The starting design was an 81-residue helical minibinder that lay with its first two helices, and the loop between them, against a helicase associated domain-containing protein from Prevotellaceae. The target sequence may represent one domain of that protein.

Target: MTQSERWQMQYGQVMAFIATNHRRPSKYYAEERLLWHWLRRNIKLMSKGELPIERKEKFEALIALDEKYRRVNQFK

Starting design: GLSRAEADAIIDREEDEQVDALEEQAGDEDEDLLLDFLREISAVYEAAKADFDANGDFGLGLREMRRLKRRYLAELRRRRQ

The predicted pose of the binder on its target:
Amino acid sequence: MTQSERWQMQYGQVMAFIATNHRRPSKYYAEERLLWHWLRRNIKLMSKGELPIERKEKFEALIALDEKYRRVNQFK
Amino acid sequence: GLSRAEADAIIDREEDEQVDALEEQAGDEDEDLLLDFLREISAVYEAAKADFDANGDFGLGLREMRRLKRRYLAELRRRRQ
């Protein structure tokens, strides 16, 4: 599996999680911890300007979905 | 003695620090090694919380997290050689 293929697979896992659960993965659930770490790592890379350009648009879409649900959840 | 919330915060912060330290040295080519590390340190994290619940003590868990990070850093350095 190439590095790009691995990233795309992990991206799909986290996107599916957020779309299904309407929240980001949590480090407080064992089955979610790897997804949480992946998300945290990519946020750090993006904030440092080190996220590869071919990943940027997709990752920004993931962040937008996460932010959308965070705003909705604050009223529940 | 520490409350559960205080112990959880210390254990969480220690894990975050060790993960950050390894991630600063890892690149895309190291994702396999990073995943192995994350699995191992997560097990130590859970054991540390269990030790606190049973014994009021998580010192072994904190030391084990640091030992794992040092072991994985050494492996990263070997890959660079």

Binder helix 1 presented mostly acidic side chains to target K27, R33, R40, K44 and K48, while its V19 rested on target H37. The loop reached target Q3, R41 and R55. Helix 2 met target R6 and Q10 at its start, then ran across target R41, H37, L34 and R33. All structures and effects described here were computed, with each outcome decided by a prediction of the interface and none by an assay. Substitutions were made in the binder, each trial starting from the best design so far, termed the template.

Trial 1 made the substitution E29R in the loop, where the glutamate only grazed target Q3. Predicted binding stayed level. The arginine packed against Q3, while binder E31 lost its contact with target R6. This peripheral position appeared to tolerate a reversal of charge.

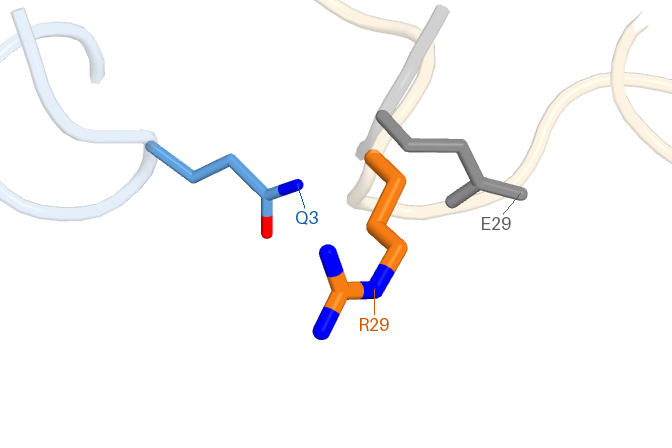
E29R beside target Q3, with the old side chain in gray, the new one in orange and target residues in blue. These views use one predicted model apiece and draw its polar contacts as dashes; some don't hold up in repeat predictions, and the text doesn't count them.

Trial 2 introduced E15R in helix 1, replacing a glutamate that formed a salt bridge with target R33. With this change, binding was predicted to be compromised. The arginine lay close to the like charges of target K27 and R33, and binder D12 lost its hydrogen bond to target Y28. Binder E46 took up a salt bridge with R33, but this apparently did not offset the repulsion.

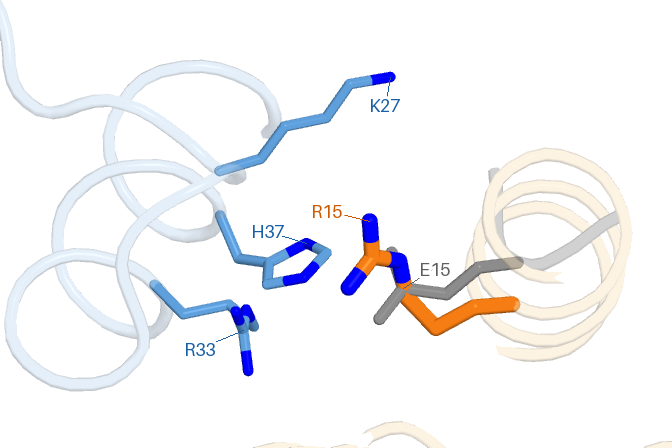
E15R with target K27, R33 and H37.

Trial 3 tested G27L at a loop glycine in marginal contact with target R41. The variant showed neither gain nor loss in modelled binding. The leucine also hardly reached R41, so its added hydrophobic surface probably found little to bury against.

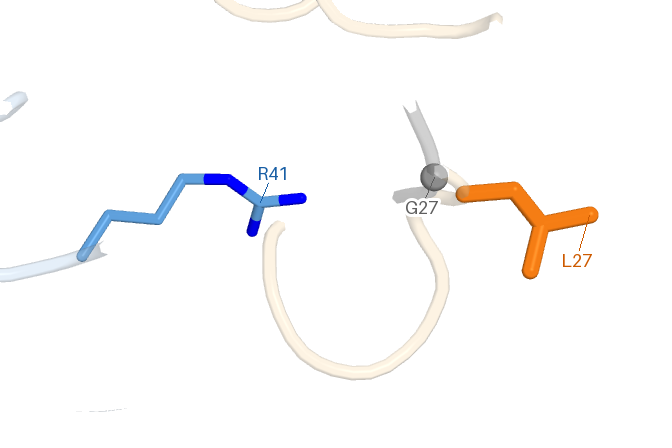
G27L with target R41.

Trial 4 placed E46K in helix 2, where the glutamate brushed target A30 and R33. The expected result was no appreciable change in binding. The lysine made no persistent contact with the target, and probably escaped repulsion by staying clear of R33.

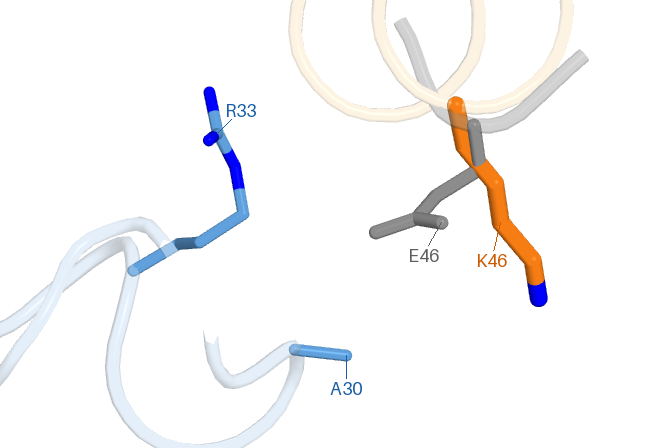
E46K with target A30 and R33.

Trial 5 examined E23W in helix 1. The glutamate packed against target R41 and formed a salt bridge with target K44. The mutant was classed as reducing predicted affinity. Tryptophan lay against target H37 and R41 but could not pair with K44. Amid these basic side chains, the extra packing was probably a poor exchange for a negative charge.

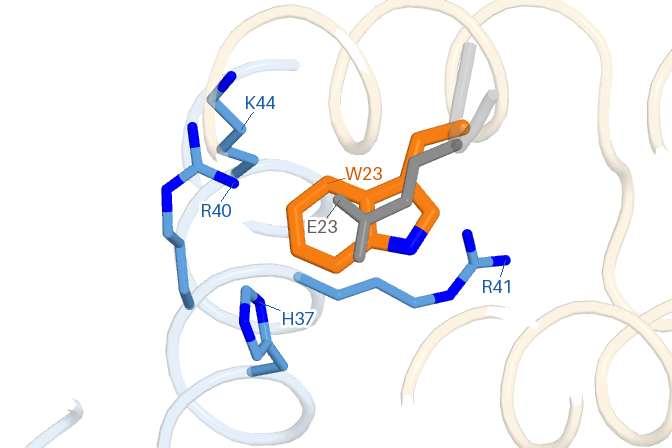
E23W with target H37, R40, R41 and K44.

Trial 6 made the substitution E15Y, removing the salt bridge between binder E15 and target R33. Predicted affinity was greatly improved, and the variant became the template. The tyrosine packed against target K27 and H37 and hydrogen-bonded to H37. Binder E46 paired with R33, and binder E23 moved its salt bridge from target K44 to R41, while the links from binder D12 to target Y28 and from binder E24 to target K48 lapsed. The gain probably arose because tyrosine offered both a broad ring and a hydrogen-bonding group, with another acid available to satisfy R33.

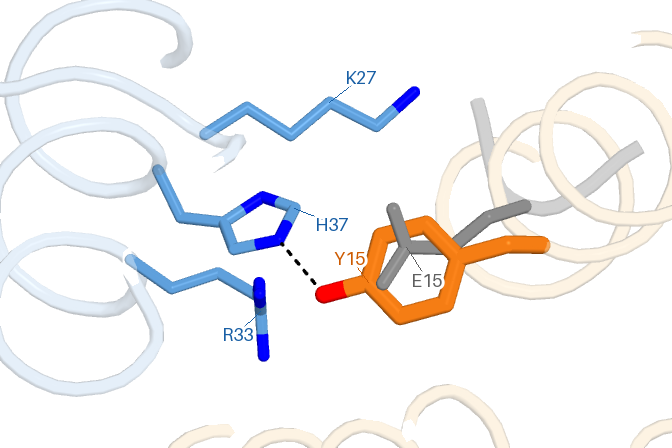
E15Y with target K27, R33 and H37.

Trial 7 introduced R39I in helix 2, at an arginine resting on target L34. Computed binding remained about level with that of the template. Isoleucine kept the contact, suggesting that the aliphatic stem of the arginine had been the part that L34 used.

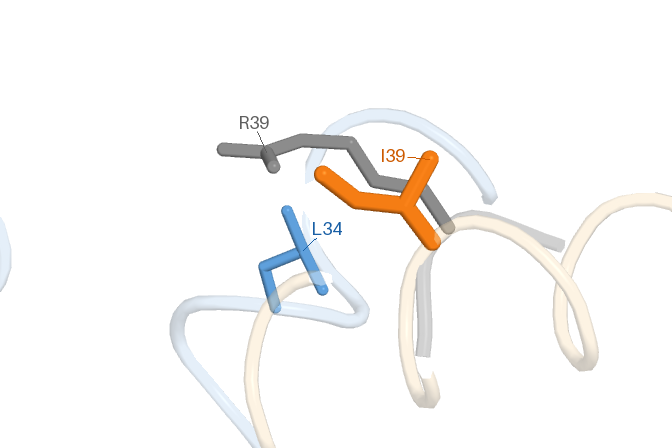
R39I with target L34.

Trial 8 combined V19L, L34I and S42D. Binder V19 packed against target H37, binder L34 packed against target R41, and binder S42 hydrogen-bonded to target R33. Together, these changes were predicted to compromise binding severely. L19 spread over target W36, H37 and R40, I34 stayed on R41, and D42 packed against R33 and hydrogen-bonded to H37. Binder L38 lost contact with target L34, and the bonds from binder E23 to target R41 and from binder E31 to target Q10 disappeared. The new side chains may have unsettled the central packing, although none could be singled out.

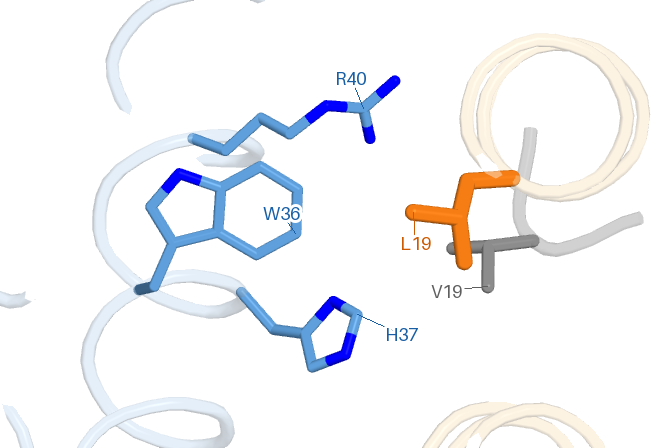
V19L with target W36, H37 and R40.

Trial 9 tested S42K, replacing the small helix 2 serine that hydrogen-bonded to target R33. The variant was predicted to bind far worse. The complex could not be modelled reliably, so no new contacts could be assigned. A long, positively charged side chain beside R33 may have brought both crowding and repulsion.

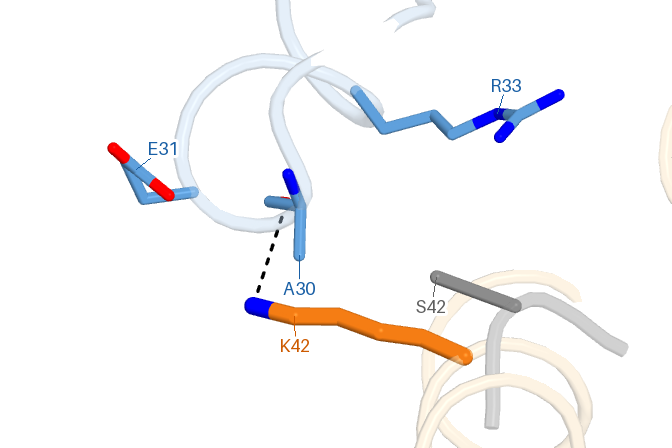
S42K with target A30, E31 and R33.

Trial 10 placed E29A in the loop, where the glutamate lightly touched target Q3. The expected result was essentially no change in binding. Alanine remained at the fringe of Q3. Together with the earlier arginine, this suggested that the side chain here contributed little.

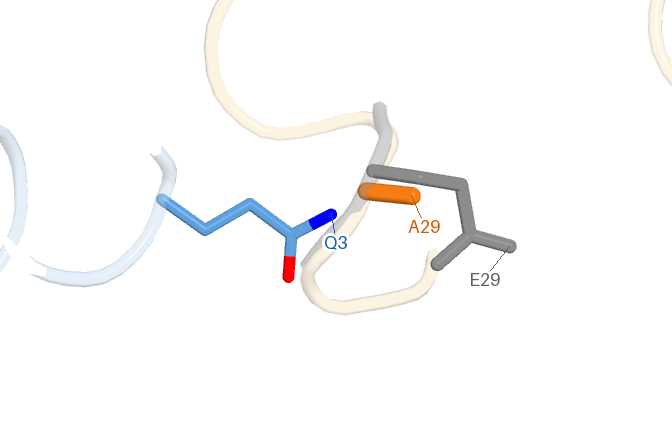
E29A with target Q3.

Trial 11 combined D28E, E31Q and V44I. Binder D28 packed against target Q3 and formed a salt bridge with target R55. Binder E31 touched target R6, hydrogen-bonded to target Q10 and paired with target R41, whereas binder V44 had no stable target contact. The mutant was classed as neutral for predicted affinity. E28 preserved the contacts of the aspartate, and I44 stayed off the interface. Q31 gave up R6 and Q10 but packed against and hydrogen-bonded to R41, which suggested that a neutral amide could serve in place of the acid.

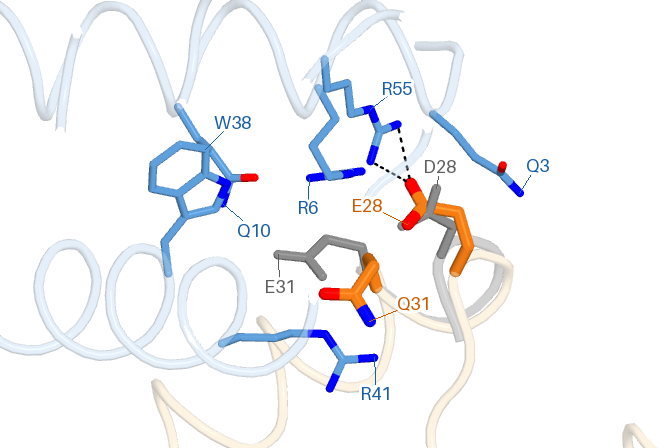
E31Q and D28E with target Q3, R6, Q10, R41 and R55.

Trial 12 examined D12Q, E29H and R39V. In the template, binder D12 grazed target K27 and Y28, binder E29 grazed target Q3, and binder R39 lay on target L34. Predicted affinity was reduced. Q12 remained marginal, H29 hydrogen-bonded to Q3, and V39 kept the contact with L34. Binder D28, however, lost its salt bridge with target R55. That loss, or the removal of acids facing a basic surface, may have contributed, but the substitutions were not tested separately.

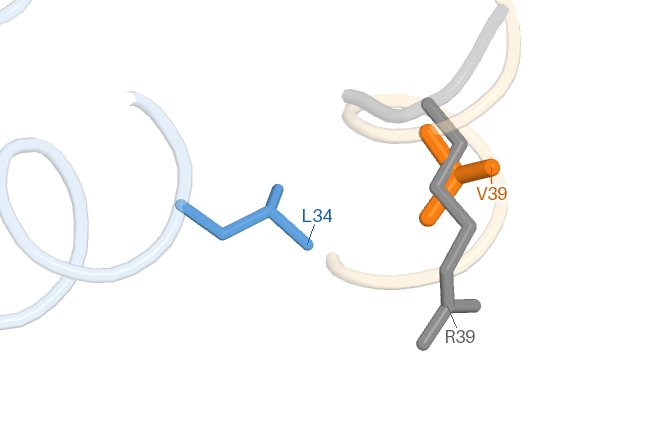
R39V with target L34.

Trial 13 introduced D28E, E29S and E31K. The original binder residues contacted target Q3 and R55 from position 28, skimmed Q3 from position 29, and engaged target R6, Q10 and R41 from position 31. Predicted binding dropped. E28 retained the salt bridge with R55 and S29 hardly touched Q3, while K31 packed against R6 and brought a positive charge close to R41. Repulsion there was the likeliest cause, since D28E had appeared in a neutral variant and position 29 had tolerated single changes, but E31K was not isolated.

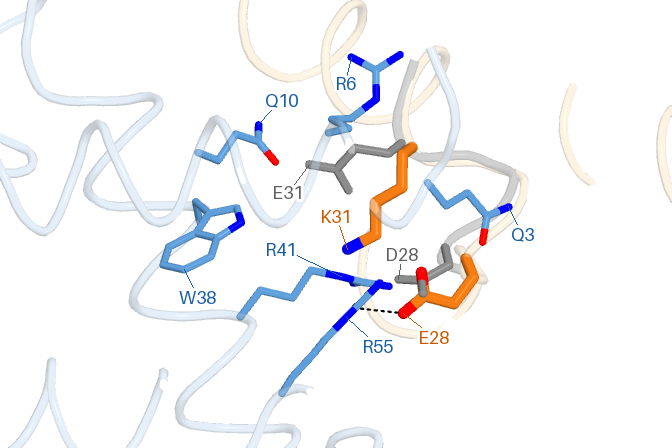
E31K and D28E with target Q3, R6, Q10, R41 and R55.

Trial 14 combined D16M, E31Q and Y45F. Binder D16 formed a salt bridge with target K27, binder E31 contacted target R6, Q10 and R41, and binder Y45 lay against target R33. With these changes, binding was predicted to improve, and the variant became the template. M16 packed against target W36, H37 and R40, Q31 against R41, and F45 against R33. Binder D12 took over the salt bridge with K27, and binder E23 exchanged its salt bridge with R41 for one with target K44. Burial of the flexible, nonpolar methionine against aromatic side chains was a plausible source of the gain, although the credit belonged to the set as a whole.

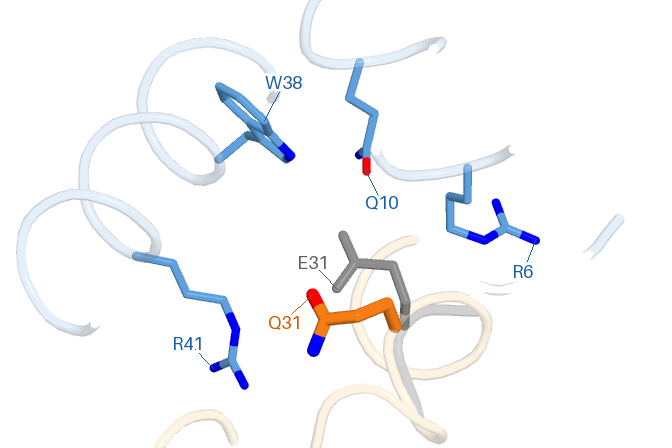
E31Q with target R6, Q10, W38 and R41.

Trial 15 tested N55T in helix 2 with G59S and E75R in helix 3, none of which positions made lasting contact with the target. The variant neither gained nor lost in modelled binding. The new side chains also lay away from the interface, which probably explained the lack of effect.

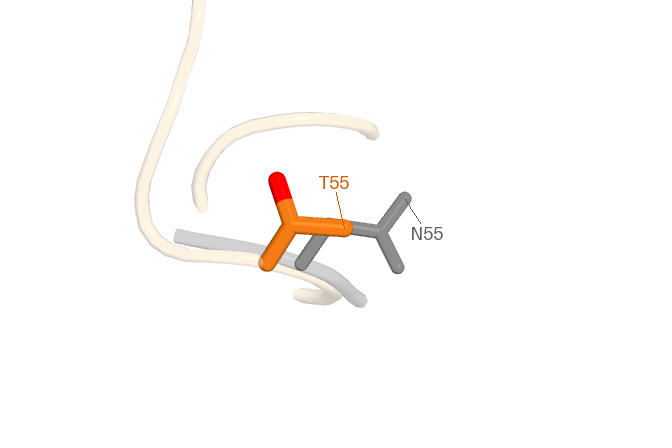
N55T, with no target residue near enough to be drawn.

Trial 16 made the substitutions E23I, Q31P and D32R. Binder E23 formed salt bridges with target R40 and K44, and both packed against target R41 and shared a backbone hydrogen bond with it. Binder Q31 also lay on R41, and binder D32 brushed target R6. The expected result was a large loss of binding. No dependable arrangement of the complex emerged. Removal of the acid at position 23, a proline near the start of helix 2 and a positive charge near R6 could each have contributed.

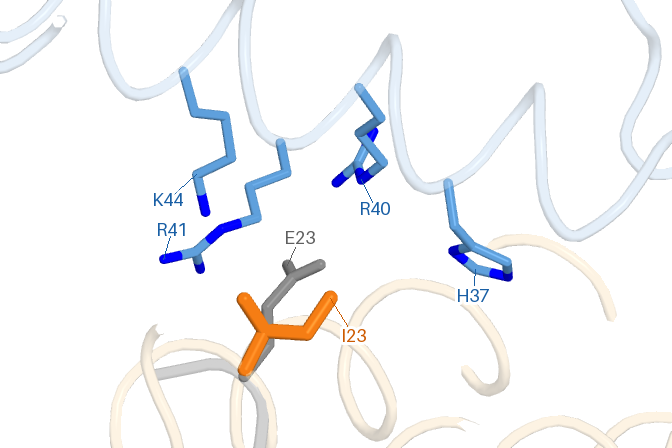
E23I with target H37, R40, R41 and K44.

Trial 17 combined D12T, Y15R and L34M. Binder D12 paired with target K27, binder Y15 packed against target R33 and H37 and hydrogen-bonded to H37, and binder L34 barely reached target R41. The mutant was classed as strongly reducing predicted affinity. Its placement on the target was too uncertain to yield contacts. Arginine at position 15 had already been unfavorable on its own, and here it also displaced the tyrosine, making it a likely contributor.

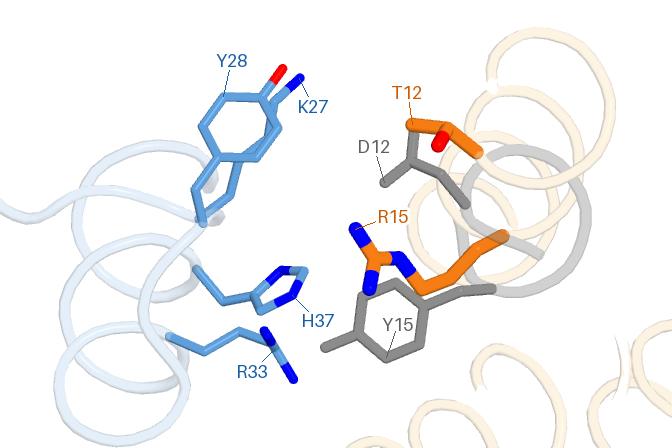
Y15R and D12T with target K27, Y28, R33 and H37.

Trial 18 examined Y15L, E29D and D32E. Binder Y15 lay against target R33 and H37 with a hydrogen bond to the latter, while binder E29 and D32 only grazed target Q3 and R6, respectively. Predicted affinity was greatly reduced. The model again failed to settle on a bound arrangement. Because the other substitutions were conservative and peripheral, suspicion fell mainly on the leucine, which had neither the ring nor the hydroxyl of tyrosine.

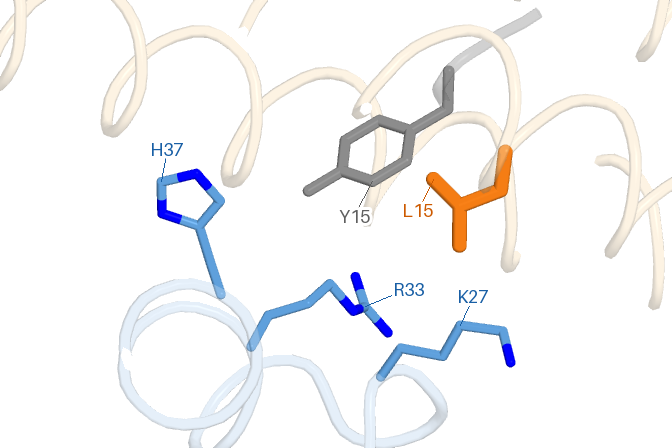
Y15L with target K27, R33 and H37.

Trial 19 introduced D12W, Q31K and E46D. Binder D12 formed a salt bridge with target K27, binder Q31 packed against target R41, and binder E46 touched target A30 and paired with target R33. Predicted binding dropped sharply. W12 packed against target K27 and W36 but could not form the salt bridge, while the shorter D46 kept R33 and lost A30. K31 once more touched target R6 and placed its charge near R41. This repulsion and the missing acid at position 12 may both have mattered, but their shares could not be separated.

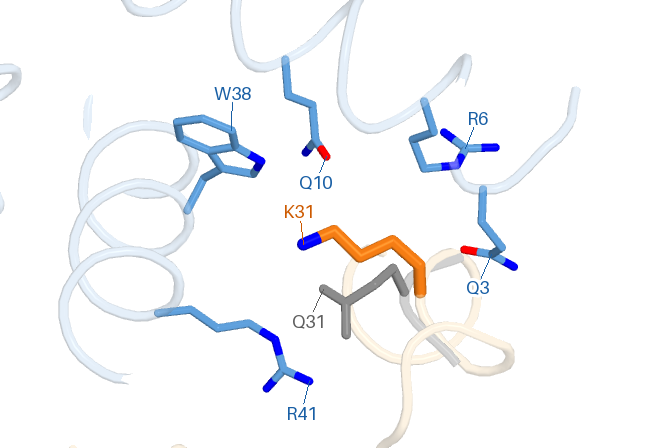
Q31K with target Q3, R6, Q10, W38 and R41.

The best design overall was that of trial 14, which carried E15Y, D16M, E31Q and Y45F. Its interface was modelled with confidence, and it was predicted to bind far better than the starting design.

Final design: GLSRAEADAIIDREYMEQVDALEEQAGDEDQDLLLDFLREISAVFEAAKADFDANGDFGLGLREMRRLKRRYLAELRRRRQ

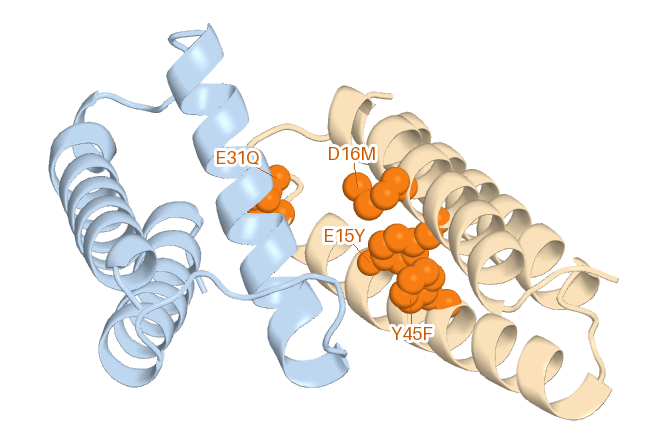
The whole final complex, with the target in pale blue, the binder in pale orange and side chains that differ from the start shown as orange spheres.

The predictions favored a binder that covered target H37 and its neighbors with aromatic and aliphatic side chains and met the surrounding basic residues with acids. The clearest preference was for tyrosine at binder position 15, packing against and hydrogen-bonding to H37. Methionine at 16 extended this patch to target W36 and R40, although it was tested only in combination. Binder V19 and L38 also rested on H37, and binder L35, L38 and R39 covered target L34, with isoleucine an acceptable alternative at 39. Around this center, binder D12 paired with target K27, D20 and E23 with target R40 and K44, and D28 with target R55. Target R33 was met by the small polar S42, the aromatic F45 and the acidic E46 of the binder, while glutamate or glutamine at 31 suited target R41.

The predictions disfavored arginine at binder position 15, lysine at 42 and tryptophan in place of the acid at 23. On the weaker evidence of combined substitutions, they also disfavored lysine at 31 and leucine at 15. Changes at the edge of the interface or away from it, as at 27, 29, 55, 59 and 75, offered no predicted gain. Positive charge was tolerated at such sites, but was best kept away from target K27, R33 and R41.